Engineer: The target is a DUF4258 domain-containing protein from Candidatus Woesearchaeota.

Target sequence: MSLRDKILGSEHVRERMEQRNISEKDIDAALNGEEISLDNGSTLRVGEVGDRHPSVVGDDITDYTVFNMTHKELVRYKRKHGAK

Starting nanobody, numbered sequentially: EVQLVESGGGLVEAGGSLRLSCVASGLTRSILYMAWFRQVPGQEREFVSHINLYIGLTYYADSVKGRFTISRDNAKNAMYLQMNELKPDDTAVYYCAAAPQSSDDSGKPESWDFWGQGTQVTVSS

Co-folded model of the target and the binder:
Amino acid sequence: MSLRDKILGSEHVRERMEQRNISEKDIDAALNGEEISLDNGSTLRVGEVGDRHPSVVGDDITDYTVFNMTHKELVRYKRKHGAK
Amino acid sequence: EVQLVESGGGLVEAGGSLRLSCVASGLTRSILYMAWFRQVPGQEREFVSHINLYIGLTYYADSVKGRFTISRDNAKNAMYLQMNELKPDDTAVYYCAAAPQSSDDSGKPESWDFWGQGTQVTVSS
């Protein structure tokens, strides 16, 4: 089962997609995007669709979630964690 | 529906410290951000700090940077505000807030969907 199939098969993820206006195309953009390791061991995958940054967060242990990261938030995250 | 309950407020002398807690219940998996706001009677609620619960990114009002630290414990559905070097100007009712999605204007109270009832912090001279 691919990561894409796991994510898009999740009822929780589907609910967040509807709530947050995130399409399957947005999920594909995130999965093909930049992969960032988070401090808690999860992985953040960030796409770019126009001025939006559809994002997927999770790992094999916890459920995945999806949201739109703002450009300002992404820049701030990279500055805080990338400049070390 | 999400319910938020604050605790940890009280009376403290200037220069002292307090730690506030906010515990979320209900549909907590729908929450993406949590925040602290504060309010002095007769004034609008003032942004203090927020955190993205999933990536851990924090943001602070200039007036509290370096003195206050926001953190979260997702296992307990809890958020904390460690307040150090407290000043009389920090006296206010502190509110926990939560939102299910991002906003370009997180400093405004109307960008937040769920609110606690507040906890009083009083800093004496």
């Amino acid at each position: 089962m691919s990561l894409r199939d796991k994510i898009l098969g999740s009822e929780h993820v589907r609910e967040r997609m509807e709530q947050r206006n995130i399409s399957e195309k947005d999920i594909d953009a995130a999965l093909n995007g930049e992969e960032i390791s988070l401090d808690n061991g999860s992985t953040l995958r960030v796409g770019e669709v126009g001025d939006r940054h559809p994002s997927v967060v999770g790992d094999d242990i916890t459920d995945y979630t999806v949201f739109n990261m703002t450009h300002k938030e992404l820049v701030r995250y990279k500055r805080k964690h990338g400049a070390k | 529906e999400v319910q938020l309950v604050e605790s940890g407020g009280g009376l403290v002398e200037a220069g002292g410290s307090l730690r506030l807690s906010c515990v979320a219940s209900g549909l907590t998996r729908s929450i993406l951000y949590m925040a602290w706001f504060r309010q002095v009677p007769g004034q609008e609620r003032e942004f203090v700090s927020h955190i993205n619960l999933y990536i851990g990114l924090t943001y602070y009002a200039d007036s509290v940077k370096g003195r206050f630290t926001i953190s979260r414990d997702n296992a307990k559905n809890a958020m904390y505000l460690q307040m150090n070097e407290l000043k009389p100007d920090d006296t206010a009712v502190y509110y926990c807030a939560a939102a299910p999605q991002s906003s370009d204007d997180s400093g405004k109270p109307e960008s937040w969907d769920f609110w606690g009832q507040g906890t009083q912090v009083t800093v004496s001279s």

Analyst: All structures and binding effects here are computed estimates, untested by experiment.

Engineer: Our starting template gets I to W at position 55 and Y to A at 59, both in CDR2. I55 nestles among target L38, L44, E73 and Y77; Y59 rests against target R76. Is binding predicted to strengthen or weaken?

Analyst: Predicted to weaken greatly, with no reliable pose. Tryptophan may crowd its site, and alanine cannot reach as far as tyrosine.

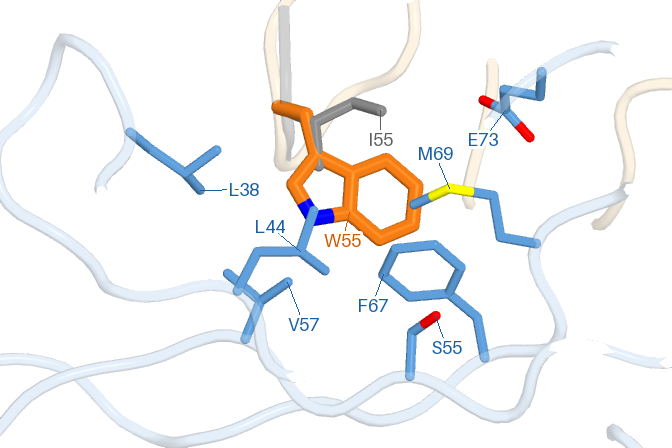
I to W at position 55, overlaid on the template's pose near target L38, L44 and F67, with old side chains gray, new ones orange and target residues blue. In every panel, a dashed line is a polar contact in that particular model; a bond that most other predictions lack is treated as absent in the text.

Engineer: Take I to R at position 31, S to H at 102 and D to Y at 104. I31 grazes target R20, S102 hydrogen-bonds to target N68's backbone, and D104 skims target T70. Would expected binding rise or fall?

Analyst: Fall sharply, most likely. The placement is uncertain, but another arginine near target R20 could bring repulsion.

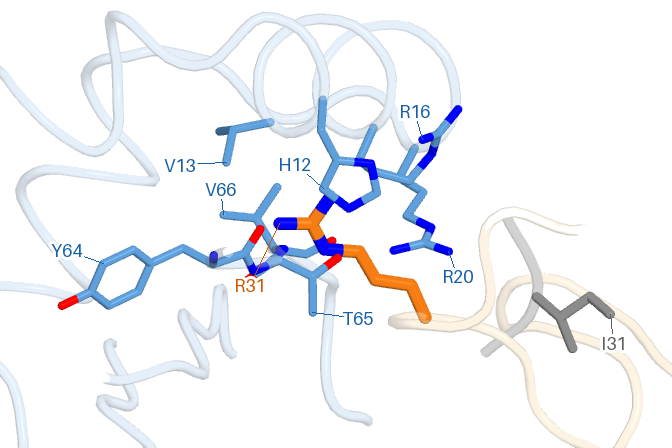
I to R at position 31, overlaid on the template's pose near target R16 and R20.

Engineer: In CDR1, S30 makes a backbone hydrogen bond to target R20, and L32 contacts target F67. Would modelled binding be better or worse after S to K at position 30 and L to F at 32?

Analyst: Much worse, apparently, without a dependable pose. Positive charge near the target's arginines or added bulk could be responsible.

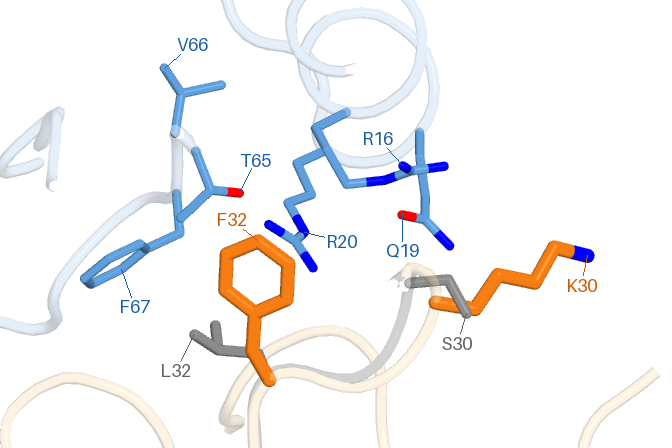
S to K at position 30 and L to F at 32, overlaid on the template's pose near target R20 and F67.

Engineer: Consider I to F at position 55, in its largely hydrophobic site, and P to D at 100, whose backbone bonds to target R20. A stronger or weaker predicted binder?

Analyst: A weaker one. Its pose is uncertain, so contacts cannot explain the loss.

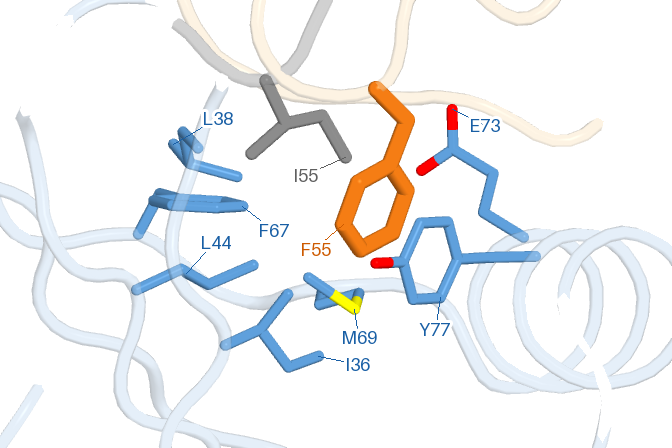
I to F at position 55, with target L38, L44 and Y77.

Engineer: This mutant has L to F at position 32, Y to M at 54 and I to L at 55. The originals touch target F67, T65 and the L44 patch, respectively. Is binding predicted to strengthen or weaken?

Analyst: To weaken greatly, with no convincing placement. All remain hydrophobic, so shape may matter here.

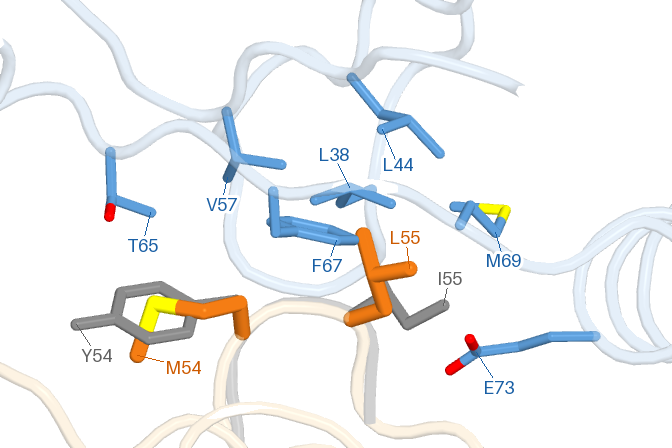
Y to M at position 54 and I to L at 55, overlaid on the template's pose near target L44 and T65.

Engineer: Now R to L at position 29, S to Q at 30 and I to T at 55. R29 hydrogen-bonds to target H12 and salt-bridges to target D63; S30 holds target R20, and I55 the hydrophobic patch. Would that raise or lower expected binding?

Analyst: Lower it considerably, and the pose is unresolved. Leucine cannot form the salt bridge, and threonine offers less nonpolar surface.

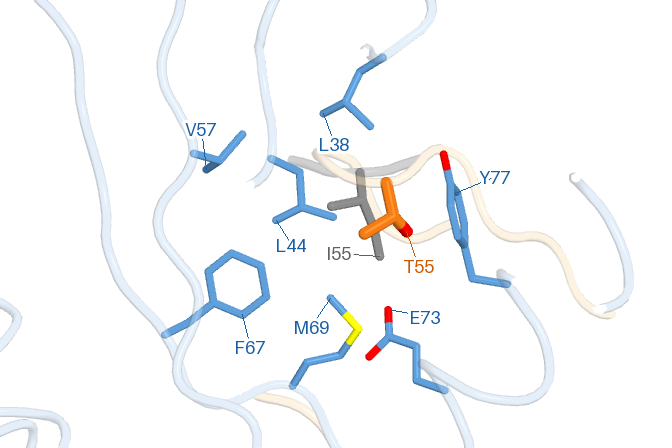
I to T at position 55, with target L38, L44 and Y77.

Engineer: What about I to N at position 31, L to P at 32 and Y to R at 33? I31 brushes target R20, L32 meets target F67, and Y33 hydrogen-bonds to target E73. Better or worse in the model?

Analyst: Far worse, with no trustworthy pose. Proline might distort CDR1, though its effect isn't isolated.

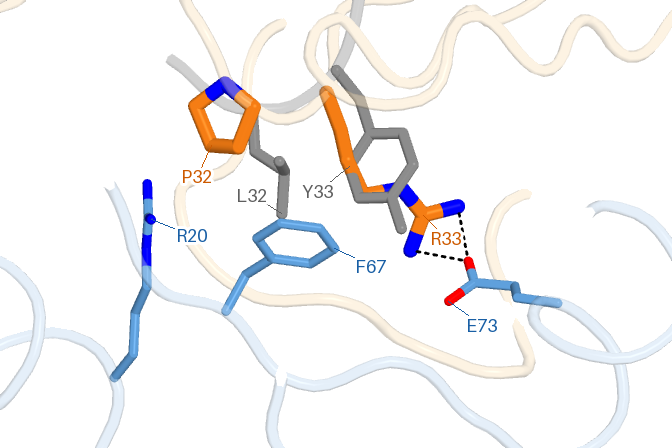
L to P at position 32 and Y to R at 33, with target F67 and E73.

Engineer: Take L to D at position 32, L to M at 57 and D to E at 104. L32 contacts target F67, L57 lies against target E73, R76 and Y77, and D104 grazes target T70. Stronger or weaker, as predicted?

Analyst: Weaker. Binder D32 salt-bridges to target R16 and R20, E104 contacts target T70, and R29 gains a backbone bond to target R16. But binder 32 loses target F67 and M57 loses target E73, so the new polar contacts may not repay lost packing.

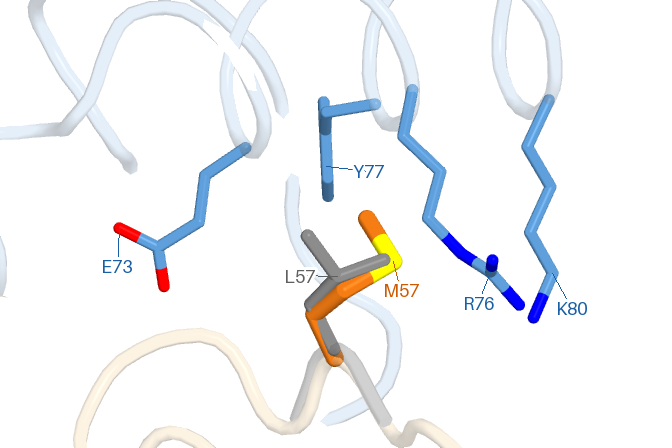
L to M at position 57, with target E73, R76 and Y77.

Engineer: Next, T to P at position 58 and Q to N at 101. T58 hydrogen-bonds to target K80; Q101 skims target Q19 and R20. Is binding predicted to strengthen or weaken?

Analyst: Predicted to strengthen, so this becomes the template. Binder P58 trades that bond for a backbone bond to target R76. Binder N101 bonds to target Q19's backbone and settles against target R20. Proline may steady CDR2, while the shorter amide may fit more closely.

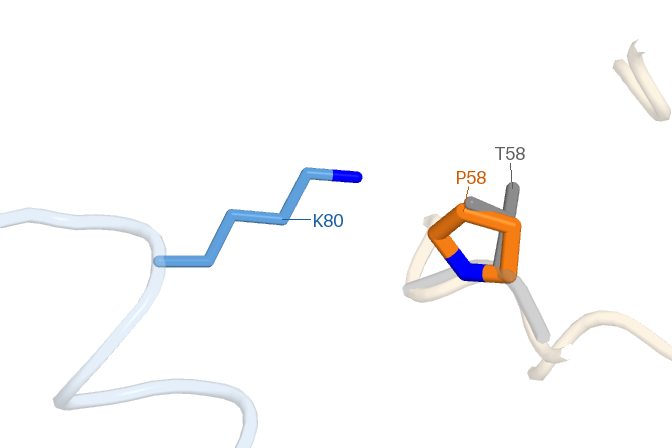
T to P at position 58, with target K80.

Engineer: Would Y to Q at position 33 and Y to R at 59 raise or lower expected binding? Those tyrosines contact target E73 and R76, respectively.

Analyst: Neither; it likely stays similar, and we keep the template. Binder R59 still contacts target R76, but Q33 scarcely reaches target E73, and binder N52 loses its bond there. New contacts from binder Y54, I55 and L57 may compensate.

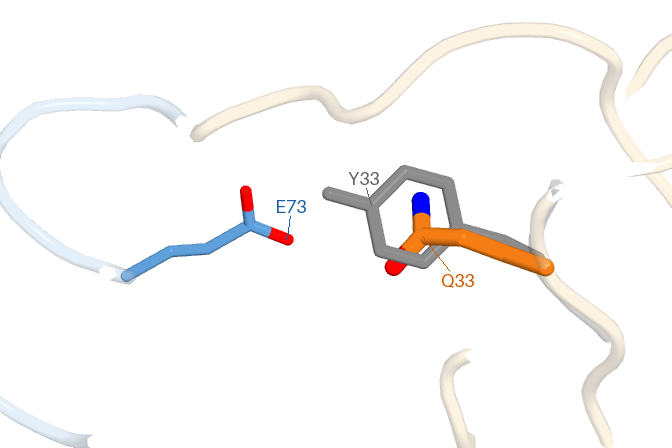
Y to Q at position 33, with target E73.

Engineer: Try Y to D at position 54, S to T at 102 and D to K at 104. They start out touching target T65, N68's backbone and, faintly, T70. Better or worse in the model?

Analyst: Much worse, apparently, with no settled pose. Replacing a ring with a charge near target F67 is one plausible cause.

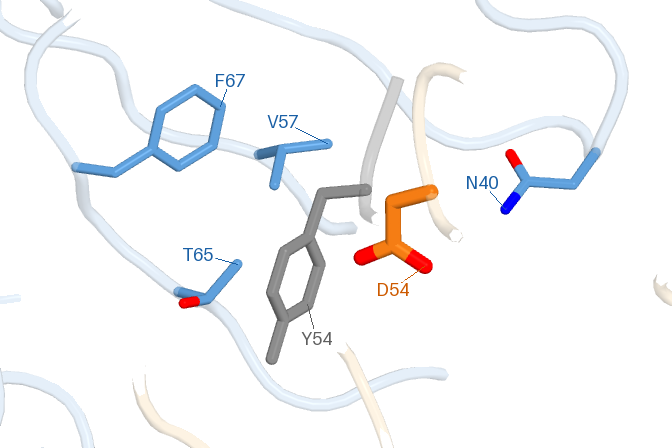
Y to D at position 54, with target T65 and F67.

Engineer: Now Y to Q at position 59, P to L at 100 and S to T at 102. Y59 leans on target R76, P100's backbone bonds to target R20, and S102 to target N68's backbone. A stronger or weaker predicted binder?

Analyst: A stronger one, and our new template. Binder L100 and T102 keep those bonds and add contact with target Q19 and T70, respectively. Binder L32, Y54 and L57 gain contacts too. That may outweigh binder Q59's faint contact and N101's lost hydrogen bond.

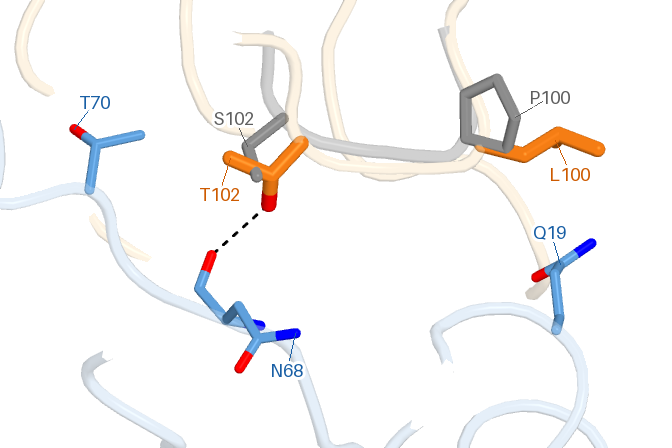
P to L at position 100 and S to T at 102, with target Q19, N68 and T70.

Engineer: Suppose we revert Q to Y at position 59 and N to Q at 101. Q59 grazes target R76, and N101 lies against target R20. Is binding predicted to strengthen or weaken?

Analyst: To weaken. Both restored residues contact those partners, but binder L57 loses its backbone bond to target R76, which may contribute.

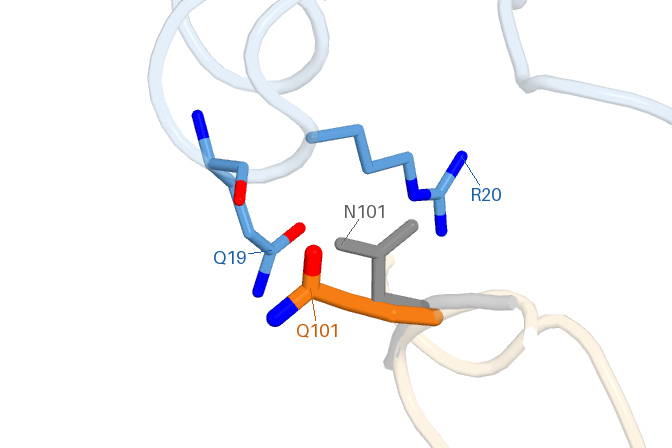
N to Q at position 101, with target Q19 and R20.

Engineer: Take I to V at position 55 and T to V at 102. I55 now contacts target L44, M69, E73 and Y77; T102 bonds to target N68 and touches T70. Would expected binding rise or fall?

Analyst: Fall, most likely. Binder V55 retains only target Y77, and V102 has no hydroxyl to make the bond. Either loss could matter.

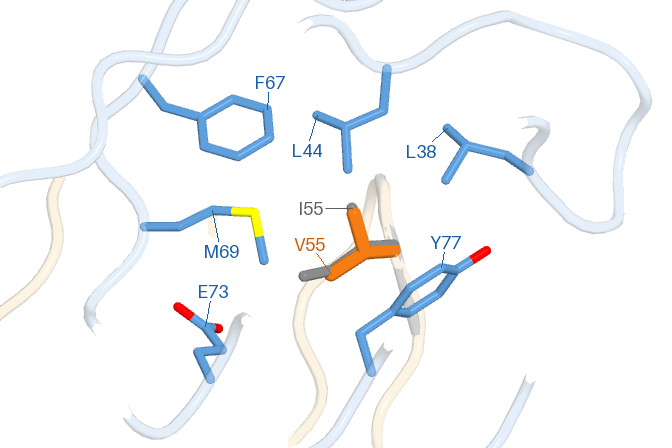
I to V at position 55, with target L44, M69 and Y77.

Engineer: And R to N at position 29 with L to Q at 57? R29 engages target H12 and D63; L57 spans target E73, R76 and Y77. Better or worse in the model?

Analyst: Far worse, and the pose moves. Binder N29 makes only a backbone bond to target R16, Q57 keeps only target Y77, and neighboring CDR2 contacts disappear. Two anchors seem to go at once.

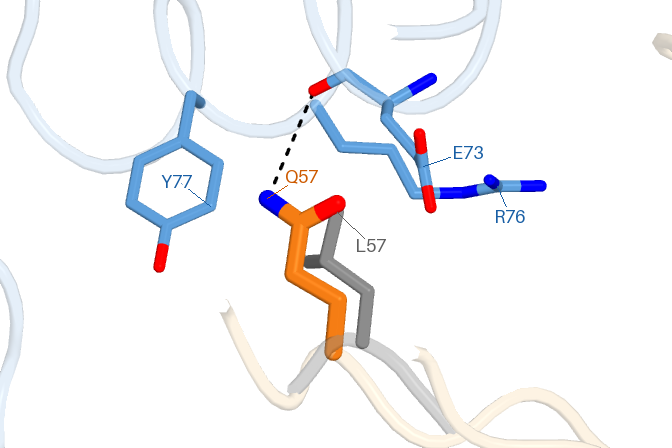
L to Q at position 57, with target E73, R76 and Y77.

Engineer: Consider N to Q at position 52 and S to L at 106. N52 hydrogen-bonds to target E73; S106 has no lasting target contact. Stronger or weaker, as predicted?

Analyst: Stronger, so both join the template. Binder Q52 only brushes target F67 and E73, and L106 stays unengaged. Binder Q59 gains a hydrogen bond to target R76, while L57 and T102 each lose one. The contacts don't explain this gain.

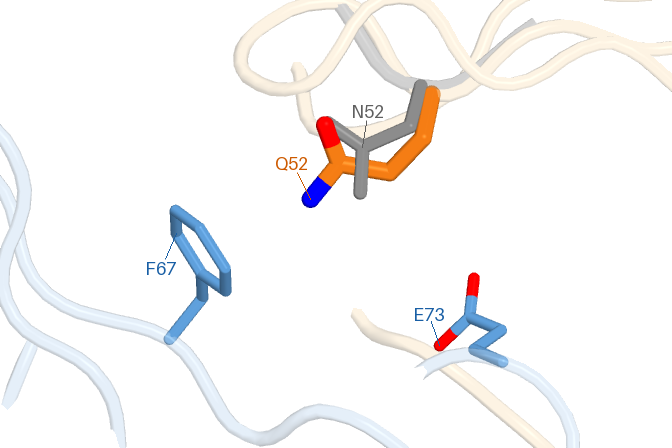
N to Q at position 52, with target F67 and E73.

Engineer: Now R to S at position 29, S to E at 30 and I to L at 55. R29 holds target H12 and D63, S30 bonds to target R20, and I55 contacts target L44, M69 and Y77. Is binding predicted to strengthen or weaken?

Analyst: To weaken. Binder L55 keeps those partners, and E30 adds a salt bridge to target R16. But binder S29 loses target D63 and hardly reaches H12, probably the greater cost.

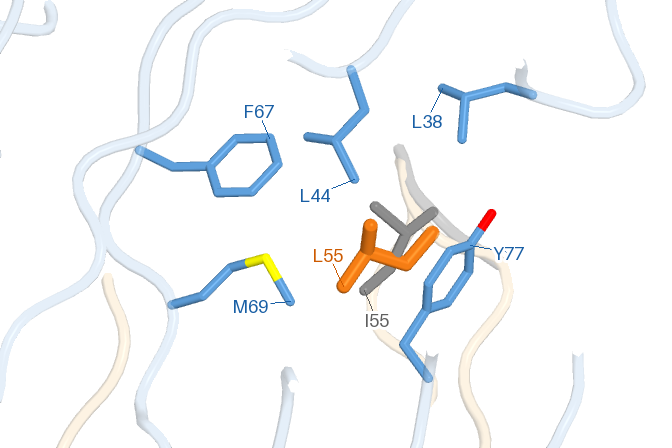
I to L at position 55, with target L44, M69 and Y77.

Engineer: Would I to L at position 31 and S to A at 103 raise or lower expected binding? They only skim target R20 and T70, respectively.

Analyst: Lower it, most likely. Binder L31 still skims, A103 disengages, I55 loses target M69, and Q59 loses packing against target R76. Peripheral residues may help position the loops.

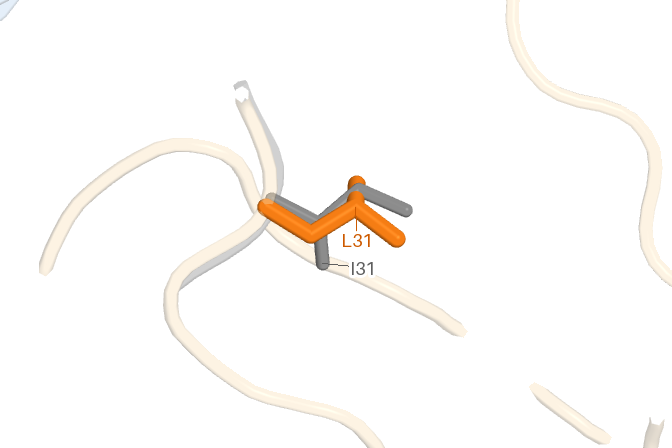
I to L at position 31, with no target residue close enough to draw.

Engineer: Which design is best overall?

Analyst: The template carrying Q52, P58, Q59, L100, N101, T102 and L106. It has a confidently modelled interface and is predicted to bind far better than the start.

Final sequence: EVQLVESGGGLVEAGGSLRLSCVASGLTRSILYMAWFRQVPGQEREFVSHIQLYIGLPQYADSVKGRFTISRDNAKNAMYLQMNELKPDDTAVYYCAAALNTSDDLGKPESWDFWGQGTQVTVSS

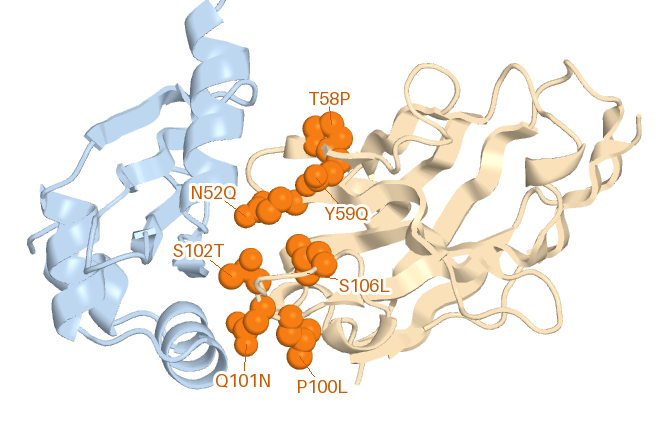
The final complex, target pale blue and binder pale orange, with side chains that differ from the start as orange spheres.

Engineer: What does this target want?

Analyst: The predictions favor a hydrophobic core: binder L32 and aromatic Y54 against target F67, I55 against target L44, M69 and Y77, and L57 along target E73, R76 and Y77. Around it, they favor binder R29's positive charge at target D63, P58 and polar Q59 at target R76, hydrophobic L100 and the short amide N101 at target Q19 and R20, and small T102 near target N68. Binder Y33 bonds to target E73 but seems replaceable.

They disfavor mutants that remove R29, resize I55, make the core polar or add positive charge near target R16 and R20. Because mutations always come in groups, each individual preference remains an inference.